A tyrosine set in an acid-rich helix is the most distinctive residue of this site on the transcription elongation factor 1 homolog from Protostomia, the target of a 94-residue minibinder.

Target sequence: MGRRRSKRKPPPKRKNIEPLETQFNCPFCNHERSCEVKMDRQRNTGRITCRVCLEDFQTAINYLSEAIDVYSDWIDACESANQ

Starting binder: SELEEVEKEIEKLEENPPSDKEEAYKEVKALIKKLEEKGYLSPGQVKMVEAIYEDAFRHKGGFRYRLKRLLRIILFLFQLQNGRLKYVRLRRRQ

The predicted pose of the binder on its target:
């Protein structure tokens, strides 16, 4: 059954987003793609959590923030703590 | 030492990245390959960094910002992988 050529279109498949931007390697346990970022835009917070070692980090976000920014903020905090 | 020279190379690129997108693309890609070839990043780290790299160049806006954040991640992972960081936990700020 092919797509109808009329004026009606089905909605696009909800797949457009690759998880590469939201899953990262854990700096504590080094497990691949074990850290996932969750963005709570109503509370303006981003949280990243490793599913393996359960280390986490939370930071303030704004409407321009992306998952990479939360991960990068975590890295910055870790780096500052090492200095 | 070679680690020290590579570390400075990454730091220099992070501090003053090329403003031209195509030139920056080539330099960062060459850096990632160099780190992989020398074993200064693990295979898992390389895969993640390459994925972030490709995503950064897909976005239309904020190219310089995304590039600097990628280079900051590369530097951190390099330092971690090669024993140049002692602590990675936030609570190490004591």
């Amino acid at each position: 059954m092919g797509r109808r050529r009329s004026k009606r279109k089905p909605p696009p498949k909800r797949k457009n987003i690759e998880p590469l931007e939201t899953q990262f390697n854990c700096p504590f346990c080094n497990h691949e793609r074990s850290c996932e970022v969750k963005m709570d835009r109503q509370r303006n917070t981003g949280r990243i959590t490793c599913r393996v070692c359960l280390e986490d980090f939370q930071t303030a976000i704004n409407y321009l923030s992306e998952a990479i920014d939360v991960y990068s903020d975590w890295i910055d905090a870790c780096e500052s703590a090492n200095q | 030492s070679e680690l020290e020279e590579v570390e400075k190379e990454i730091e220099k690129l992070e501090e003053n990245p090329p403003s031209d997108k195509e030139e920056a693309y080539k330099e960062v890609k060459a850096l990632i390959k160099k780190l992989e070839e020398k074993g200064y990043l693990s295979p898992g780290q390389v895969k993640m960094v390459e994925a972030i790299y490709e995503d950064a160049f897909r976005h239309k806006g904020g190219f310089r910002y995304r590039l600097k954040r990628l280079l900051r991640i590369i530097l951190f992972l390099f330092q971690l992988q090669n024993g140049r960081l002692k602590y990675v936990r936030l609570r190490r700020r004591q």

All structures and changes in binding described here are computed, and none is measured. Each step makes replacements in the parent sequence, the best binder so far, and is judged against it.

## Step 1: I52P and D55Q

In the binder's third helix, Ile52 rests against the target's Phe24 and Ile68, and Asp55 lies near its Glu21 and Glu66. Upon I52P and D55Q, the complex is predicted to form less readily. No reliable arrangement emerges. Proline may disrupt the helix, outweighing any relief of charge repulsion.

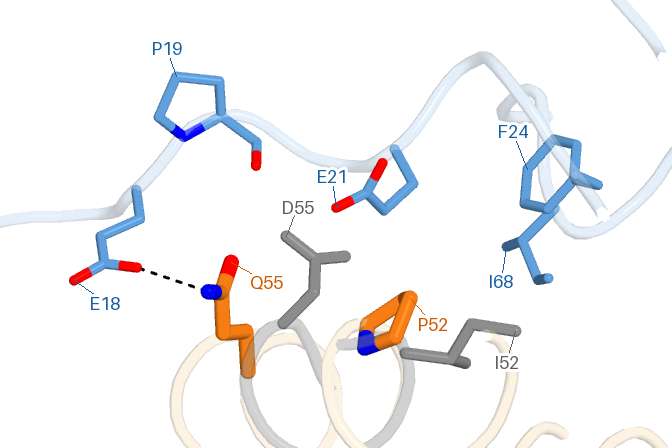
I52P and D55Q near the target's Glu21, Phe24 and Ile68, with old side chains gray, new ones orange and target residues blue. These views use one predicted model apiece and draw its polar contacts as dashes; the description keeps to bonds found in a majority of the models.

## Step 2: F76L and R89H

The binder's Phe76, in helix 4, contacts the target's Pro27, Ile75 and Cys78, while Arg89, in helix 5, meets its Phe28 and Glu55. Relative to the parent sequence, F76L with R89H lowers predicted affinity. The binder's placement becomes uncertain, and either lost ring packing or a lost salt bridge could be responsible.

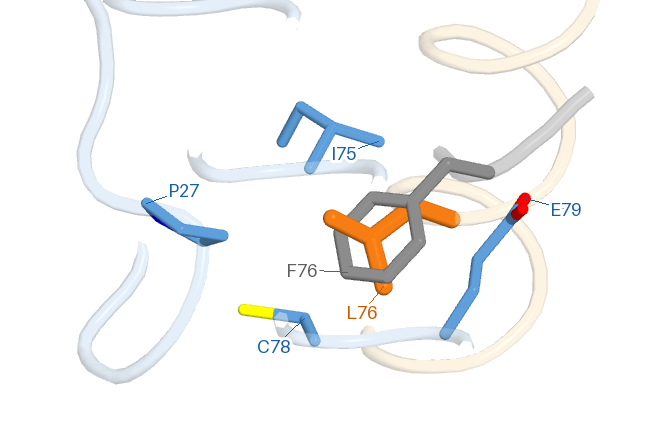
F76L beside the target's Pro27, Ile75 and Cys78.

## Step 3: F76L

The same phenylalanine is now replaced alone. F76L pushes computed binding downward, again without a dependable placement. Leucine is also hydrophobic, so this patch probably needs the ring's breadth.

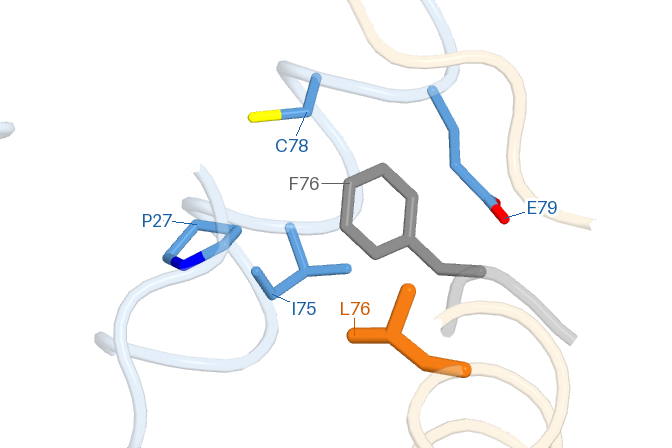
F76L with the target's Pro27, Ile75, Cys78 and Glu79.

## Step 4: K47R

Lys47, in binder helix 3, has no lasting contact with the target. Following K47R, the binder is expected to bind more tightly. Arginine forms a salt bridge with the target's Glu32, plausibly through its longer reach, and contacts with the target's Ala81 and Asn82 appear elsewhere. K47R is retained.

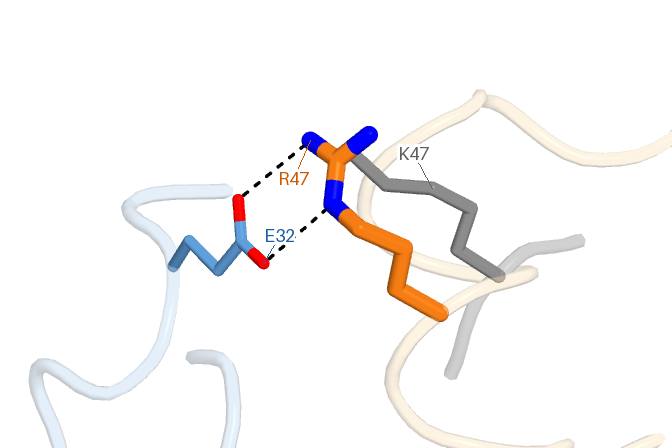
K47R and the target's Glu32.

## Step 5: M48Q and N82M

Met48, in binder helix 3, lies against the target's Phe24, Asn25 and Tyr71; the binder's Asn82, in helix 4, is unengaged. M48Q with N82M likely gives a better binder, and both are kept. Gln48 hydrogen-bonds to the target's Tyr71 and Asn25 backbone, while Met82 stays unengaged. Satisfying these polar groups may outweigh a few contacts lost elsewhere.

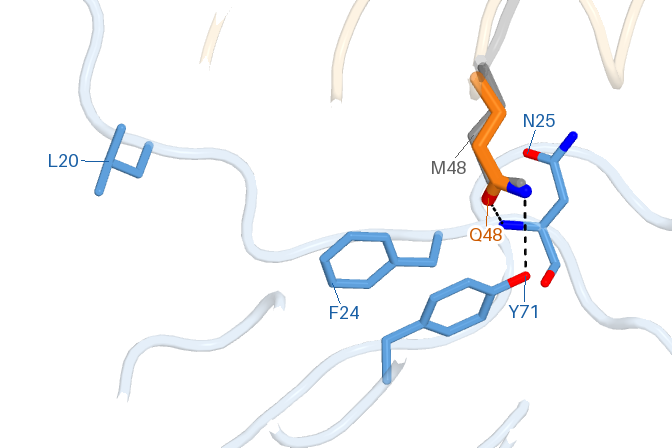
M48Q among the target's Phe24, Asn25 and Tyr71.

## Step 6: D55Y, L80V and Y87S

The binder's Asp55 touches the target's Leu20 and like-charged Glu21, Leu80 in helix 4 grazes its Pro27, and loop residue Tyr87 has no stable partner. Upon D55Y, L80V and Y87S, the modelled complex forms more readily. Tyr55 hydrogen-bonds to the target's Glu66, Ser87 brushes its Phe28, and Val80 makes no firm contact. Removing an acid from acidic surroundings plausibly helps, though the effects are not separated. All three carry forward.

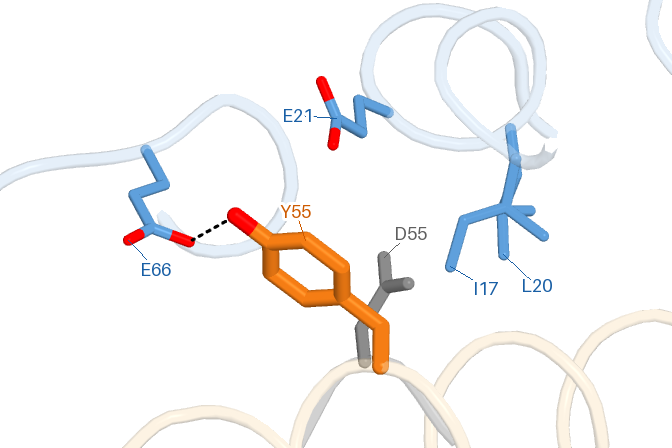
D55Y near the target's Leu20, Glu21 and Glu66.

## Step 7: L90D and R93E

In binder helix 5, Leu90 touches the target's Cys78 and Arg93 pairs with its Asp56. Against the parent sequence, L90D with R93E reduces predicted affinity. Neither new residue engages the target, whose acidic surface probably repels them.

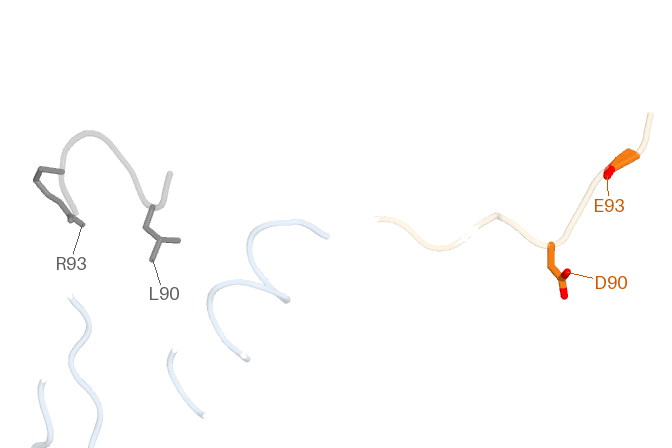
L90D and R93E, with the old binder laid onto the new pose and no target residue near enough to draw.

## Step 8: I73F and L90A

Ile73, in binder helix 4, meets the target's Tyr71, and Leu90 still touches its Cys78. I73F with L90A drives computed binding sharply downward, leaving no trustworthy arrangement. The ring may crowd the interface while alanine gives up packing.

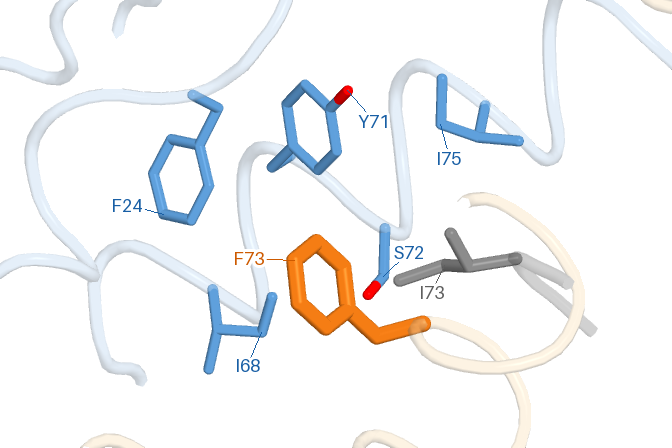
I73F among the target's Phe24, Ile68, Tyr71 and Ile75.

## Step 9: G62T and L85Y

The binder's loop residues Gly62 and Leu85 both lack persistent target contacts. Following G62T and L85Y, tighter binding is expected, and both are adopted. The binder shifts, and Tyr85 lies against the target's Glu79 and Asn82 while hydrogen-bonding to its Gln83. Thr62 finds no partner, so tyrosine is the likelier contributor.

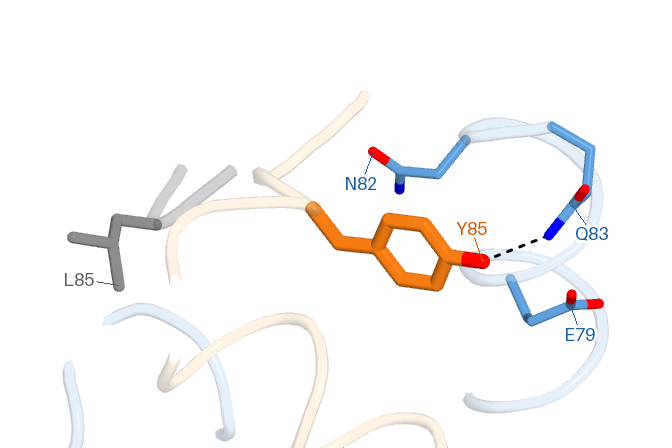
L85Y by the target's Glu79, Asn82 and Gln83, with the old binder laid onto the new pose.

## Step 10: Q48S and R58K

The binder's Gln48 bonds to the target's Asn25 and Tyr71, whereas Arg58, in the same helix, is unengaged. Q48S with R58K likely gives a far poorer binder. Its position on the target is unresolved, perhaps because serine is too short to reproduce the packing of methionine or glutamine.

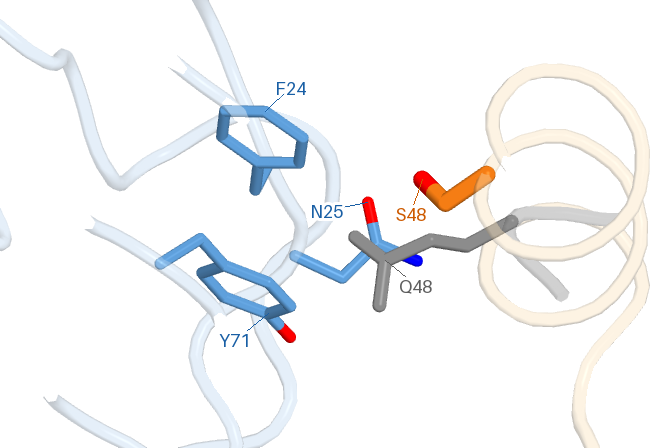
Q48S near the target's Phe24, Asn25 and Tyr71.

## Step 11: Y65R and Y85K

Tyr65, in binder helix 4, skims the target's Asp69, and Tyr85 engages its Glu79, Asn82 and Gln83. Upon Y65R and Y85K, the complex is predicted to form less readily. Arg65 and Lys85 gain salt bridges to the target's Asp69 and Glu79, respectively, but the Gln83 bond disappears. Exposed charge pairs may compensate poorly for aromatic rings.

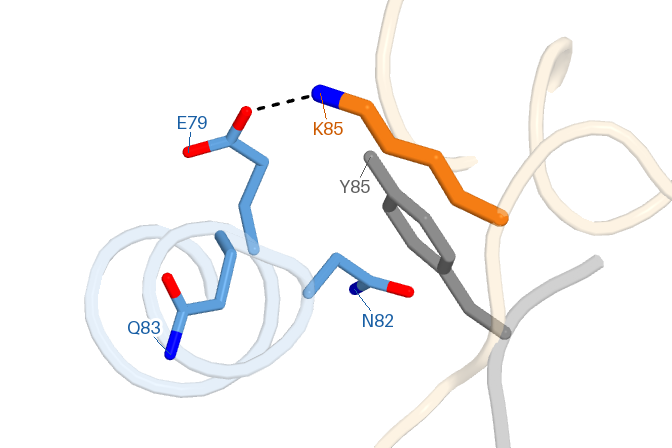
Y85K beside the target's Glu79, Asn82 and Gln83.

## Step 12: V88P and R91L

At the start of binder helix 5, Val88 touches the target's Ala81; Arg91, further along, has no regular partner. Compared with the parent sequence, V88P with R91L raises predicted affinity. Pro88 nestles against the target's Phe28 and Cys78, Leu91 covers its Ala81 and Asn82, and neighbouring binder residues gain contacts with its Phe28 and Glu55. Proline suits a helix start, and the pair probably buries more nonpolar surface. Both are retained.

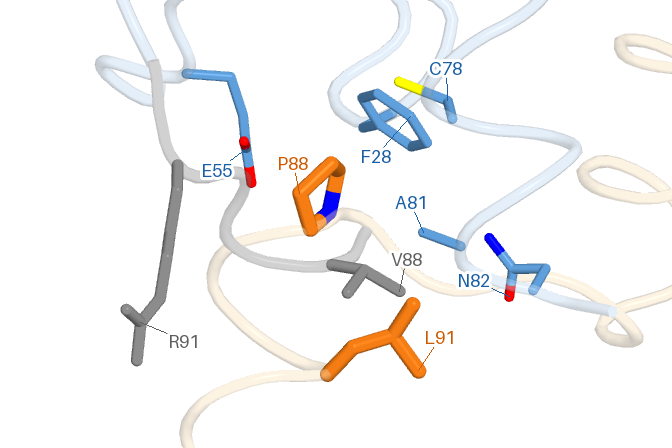
V88P and R91L with the target's Phe28, Glu55, Cys78, Ala81 and Asn82.

## Step 13: G44S and S87N

Gly44, in binder helix 3, bonds through its backbone to the target's Asn25, and Ser87 contacts its Phe28 and hydrogen-bonds to its Glu55. G44S with S87N pushes modelled binding steeply downward. Ser44 keeps the backbone bond and touches the target's Glu32, but Asn87 disengages and nearby packing against the target's Phe28 and Cys78 thins. Either position may lack room for a larger residue in this arrangement.

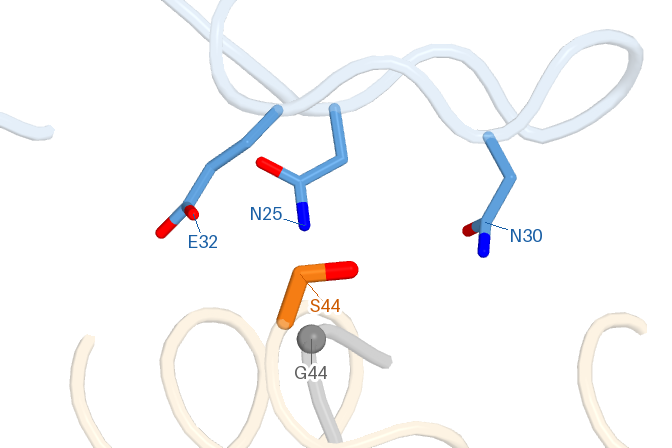
G44S near the target's Asn25, Asn30 and Glu32.

## Step 14: A51G and I52H

In binder helix 3, Ala51 grazes the target's Leu20 and Ile52 contacts its Ile68. Following A51G and I52H, the binder is expected to bind much less tightly. Gly51 loses contact, while His52 reaches the target's Phe24, Ile68 and Tyr71. Despite those contacts, a polar ring may suit this nonpolar patch badly, and glycine may loosen the helix.

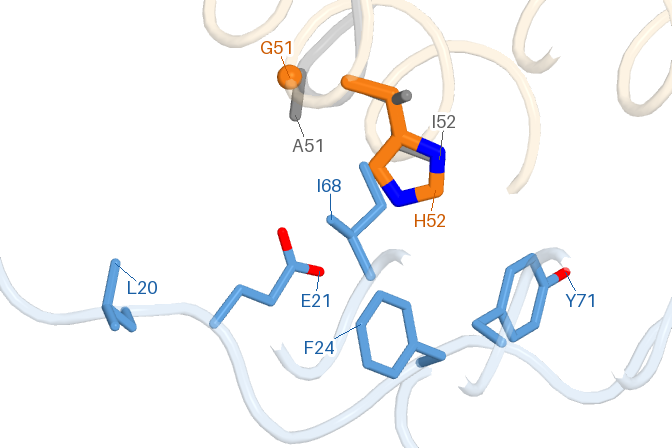
A51G and I52H by the target's Leu20, Phe24, Ile68 and Tyr71.

## Step 15: K34R and L77I

Lys34, in binder helix 2, is unengaged, and Leu77, in helix 4, rests on the target's Pro27. K34R with L77I likely binds on par with the parent sequence, which stands. Arg34 remains free and Ile77 only brushes that proline, so these conservative replacements appear to alter little.

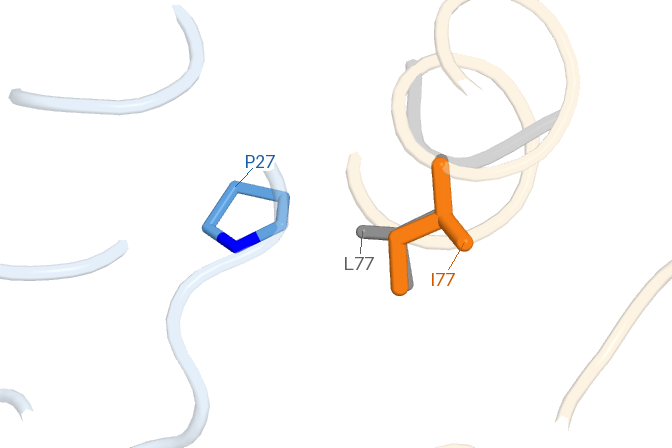
L77I and the target's Pro27.

## Step 16: Y85E

Here only the binder's Tyr85, beside the target's Glu79, Asn82 and Gln83, changes. Upon Y85E, the computed complex forms far less readily. Glutamate holds only the target's Asn82, and a distant hydrogen bond and salt bridge also vanish. As with lysine, losing the ring probably matters, here compounded by repulsion from the target's Glu79.

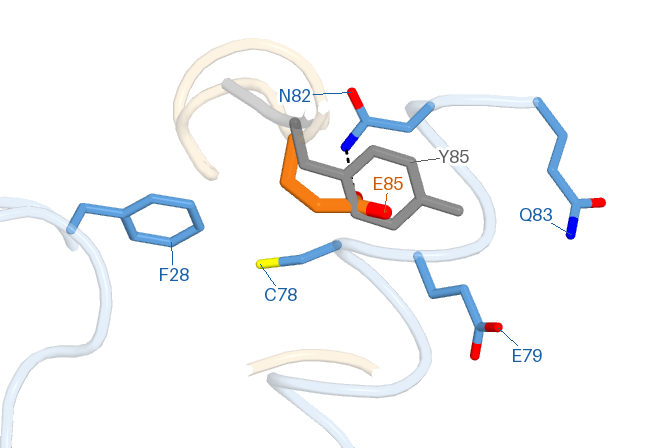
Y85E near the target's Glu79, Asn82 and Gln83.

## Step 17: Q45M and R66K

Gln45, in binder helix 3, hydrogen-bonds to the target's Asn30, and Arg66, in helix 4, pairs with its Asp69. With the parent sequence as baseline, Q45M with R66K lowers predicted affinity. Met45 lies against the target's Asn25 and Pro27, and Lys66 merely skims its Glu66. The new packing apparently cannot repay the lost polar bonds.

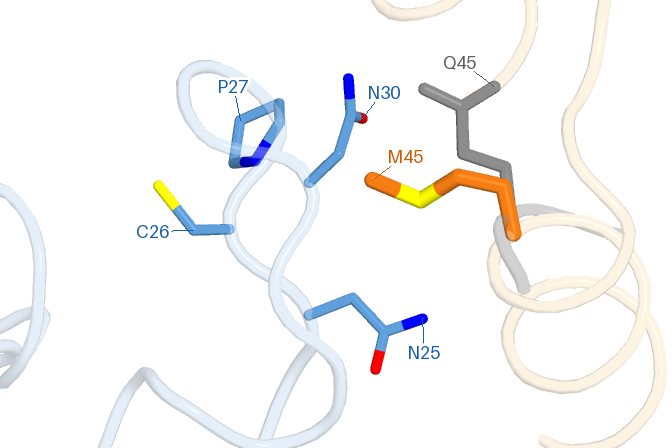
Q45M among the target's Asn25, Pro27 and Asn30.

## Step 18: E11R, E37A and H59R

The binder's Glu11 (helix 1), Glu37 (helix 2) and His59 (a loop) hold no lasting target contacts. E11R, E37A and H59R leave modelled binding essentially unmoved and are not kept. Arg59 pairs with the target's Glu66, Arg11 grazes its Glu79, and Ala37 stays free. Such peripheral charges may be too solvated to contribute much.

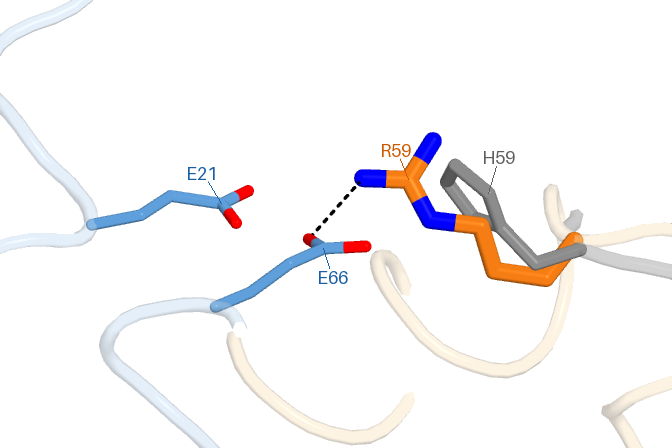
H59R near the target's Glu21 and Glu66.

## The resulting binder

The best design comes from step 12 and carries G62T, K47R, M48Q, D55Y, L80V, N82M, L85Y, Y87S, V88P and R91L. It is predicted to bind far better than the starting binder, with a confidently modelled interface.

Final binder: SELEEVEKEIEKLEENPPSDKEEAYKEVKALIKKLEEKGYLSPGQVRQVEAIYEYAFRHKGTFRYRLKRLLRIILFLFQVQMGRYKSPRLLRRQ

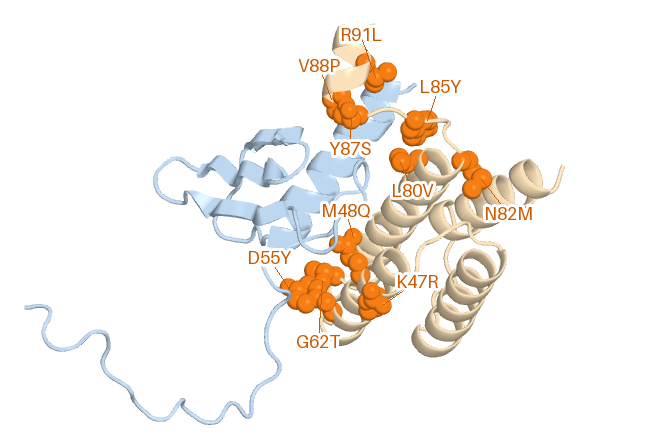
The whole final complex, with the target pale blue, the binder pale orange and side chains that differ from the start as orange spheres.

The predictions favor a hydrophobic centre with well-placed polar partners around it. Single replacements give the clearest evidence, supporting binder Phe76 over the target's Pro27, Ile75 and Cys78, Tyr85 at the end of the target's helix, and Arg47 opposite its Glu32.

Combined replacements suggest the rest. The binder appears to need Gln48 to satisfy the target's Asn25 and Tyr71, Gln45 for its Asn30, and Tyr55 for its Glu66. Aliphatic Ile52 and Ile73 suit the target's Ile68 and Tyr71, while nonpolar Pro88 and Leu91 suit its Phe28, Cys78 and Ala81. Small residues are favored at binder positions 44 and 87, and arginines at 66, 69 and 72 complement the target's helix aspartates.

The predictions disfavor acids facing this acidic surface, proline or glycine substitutions within helix 3, and the loss of the rings at binder positions 76 and 85. An added salt bridge does not by itself ensure tighter predicted binding.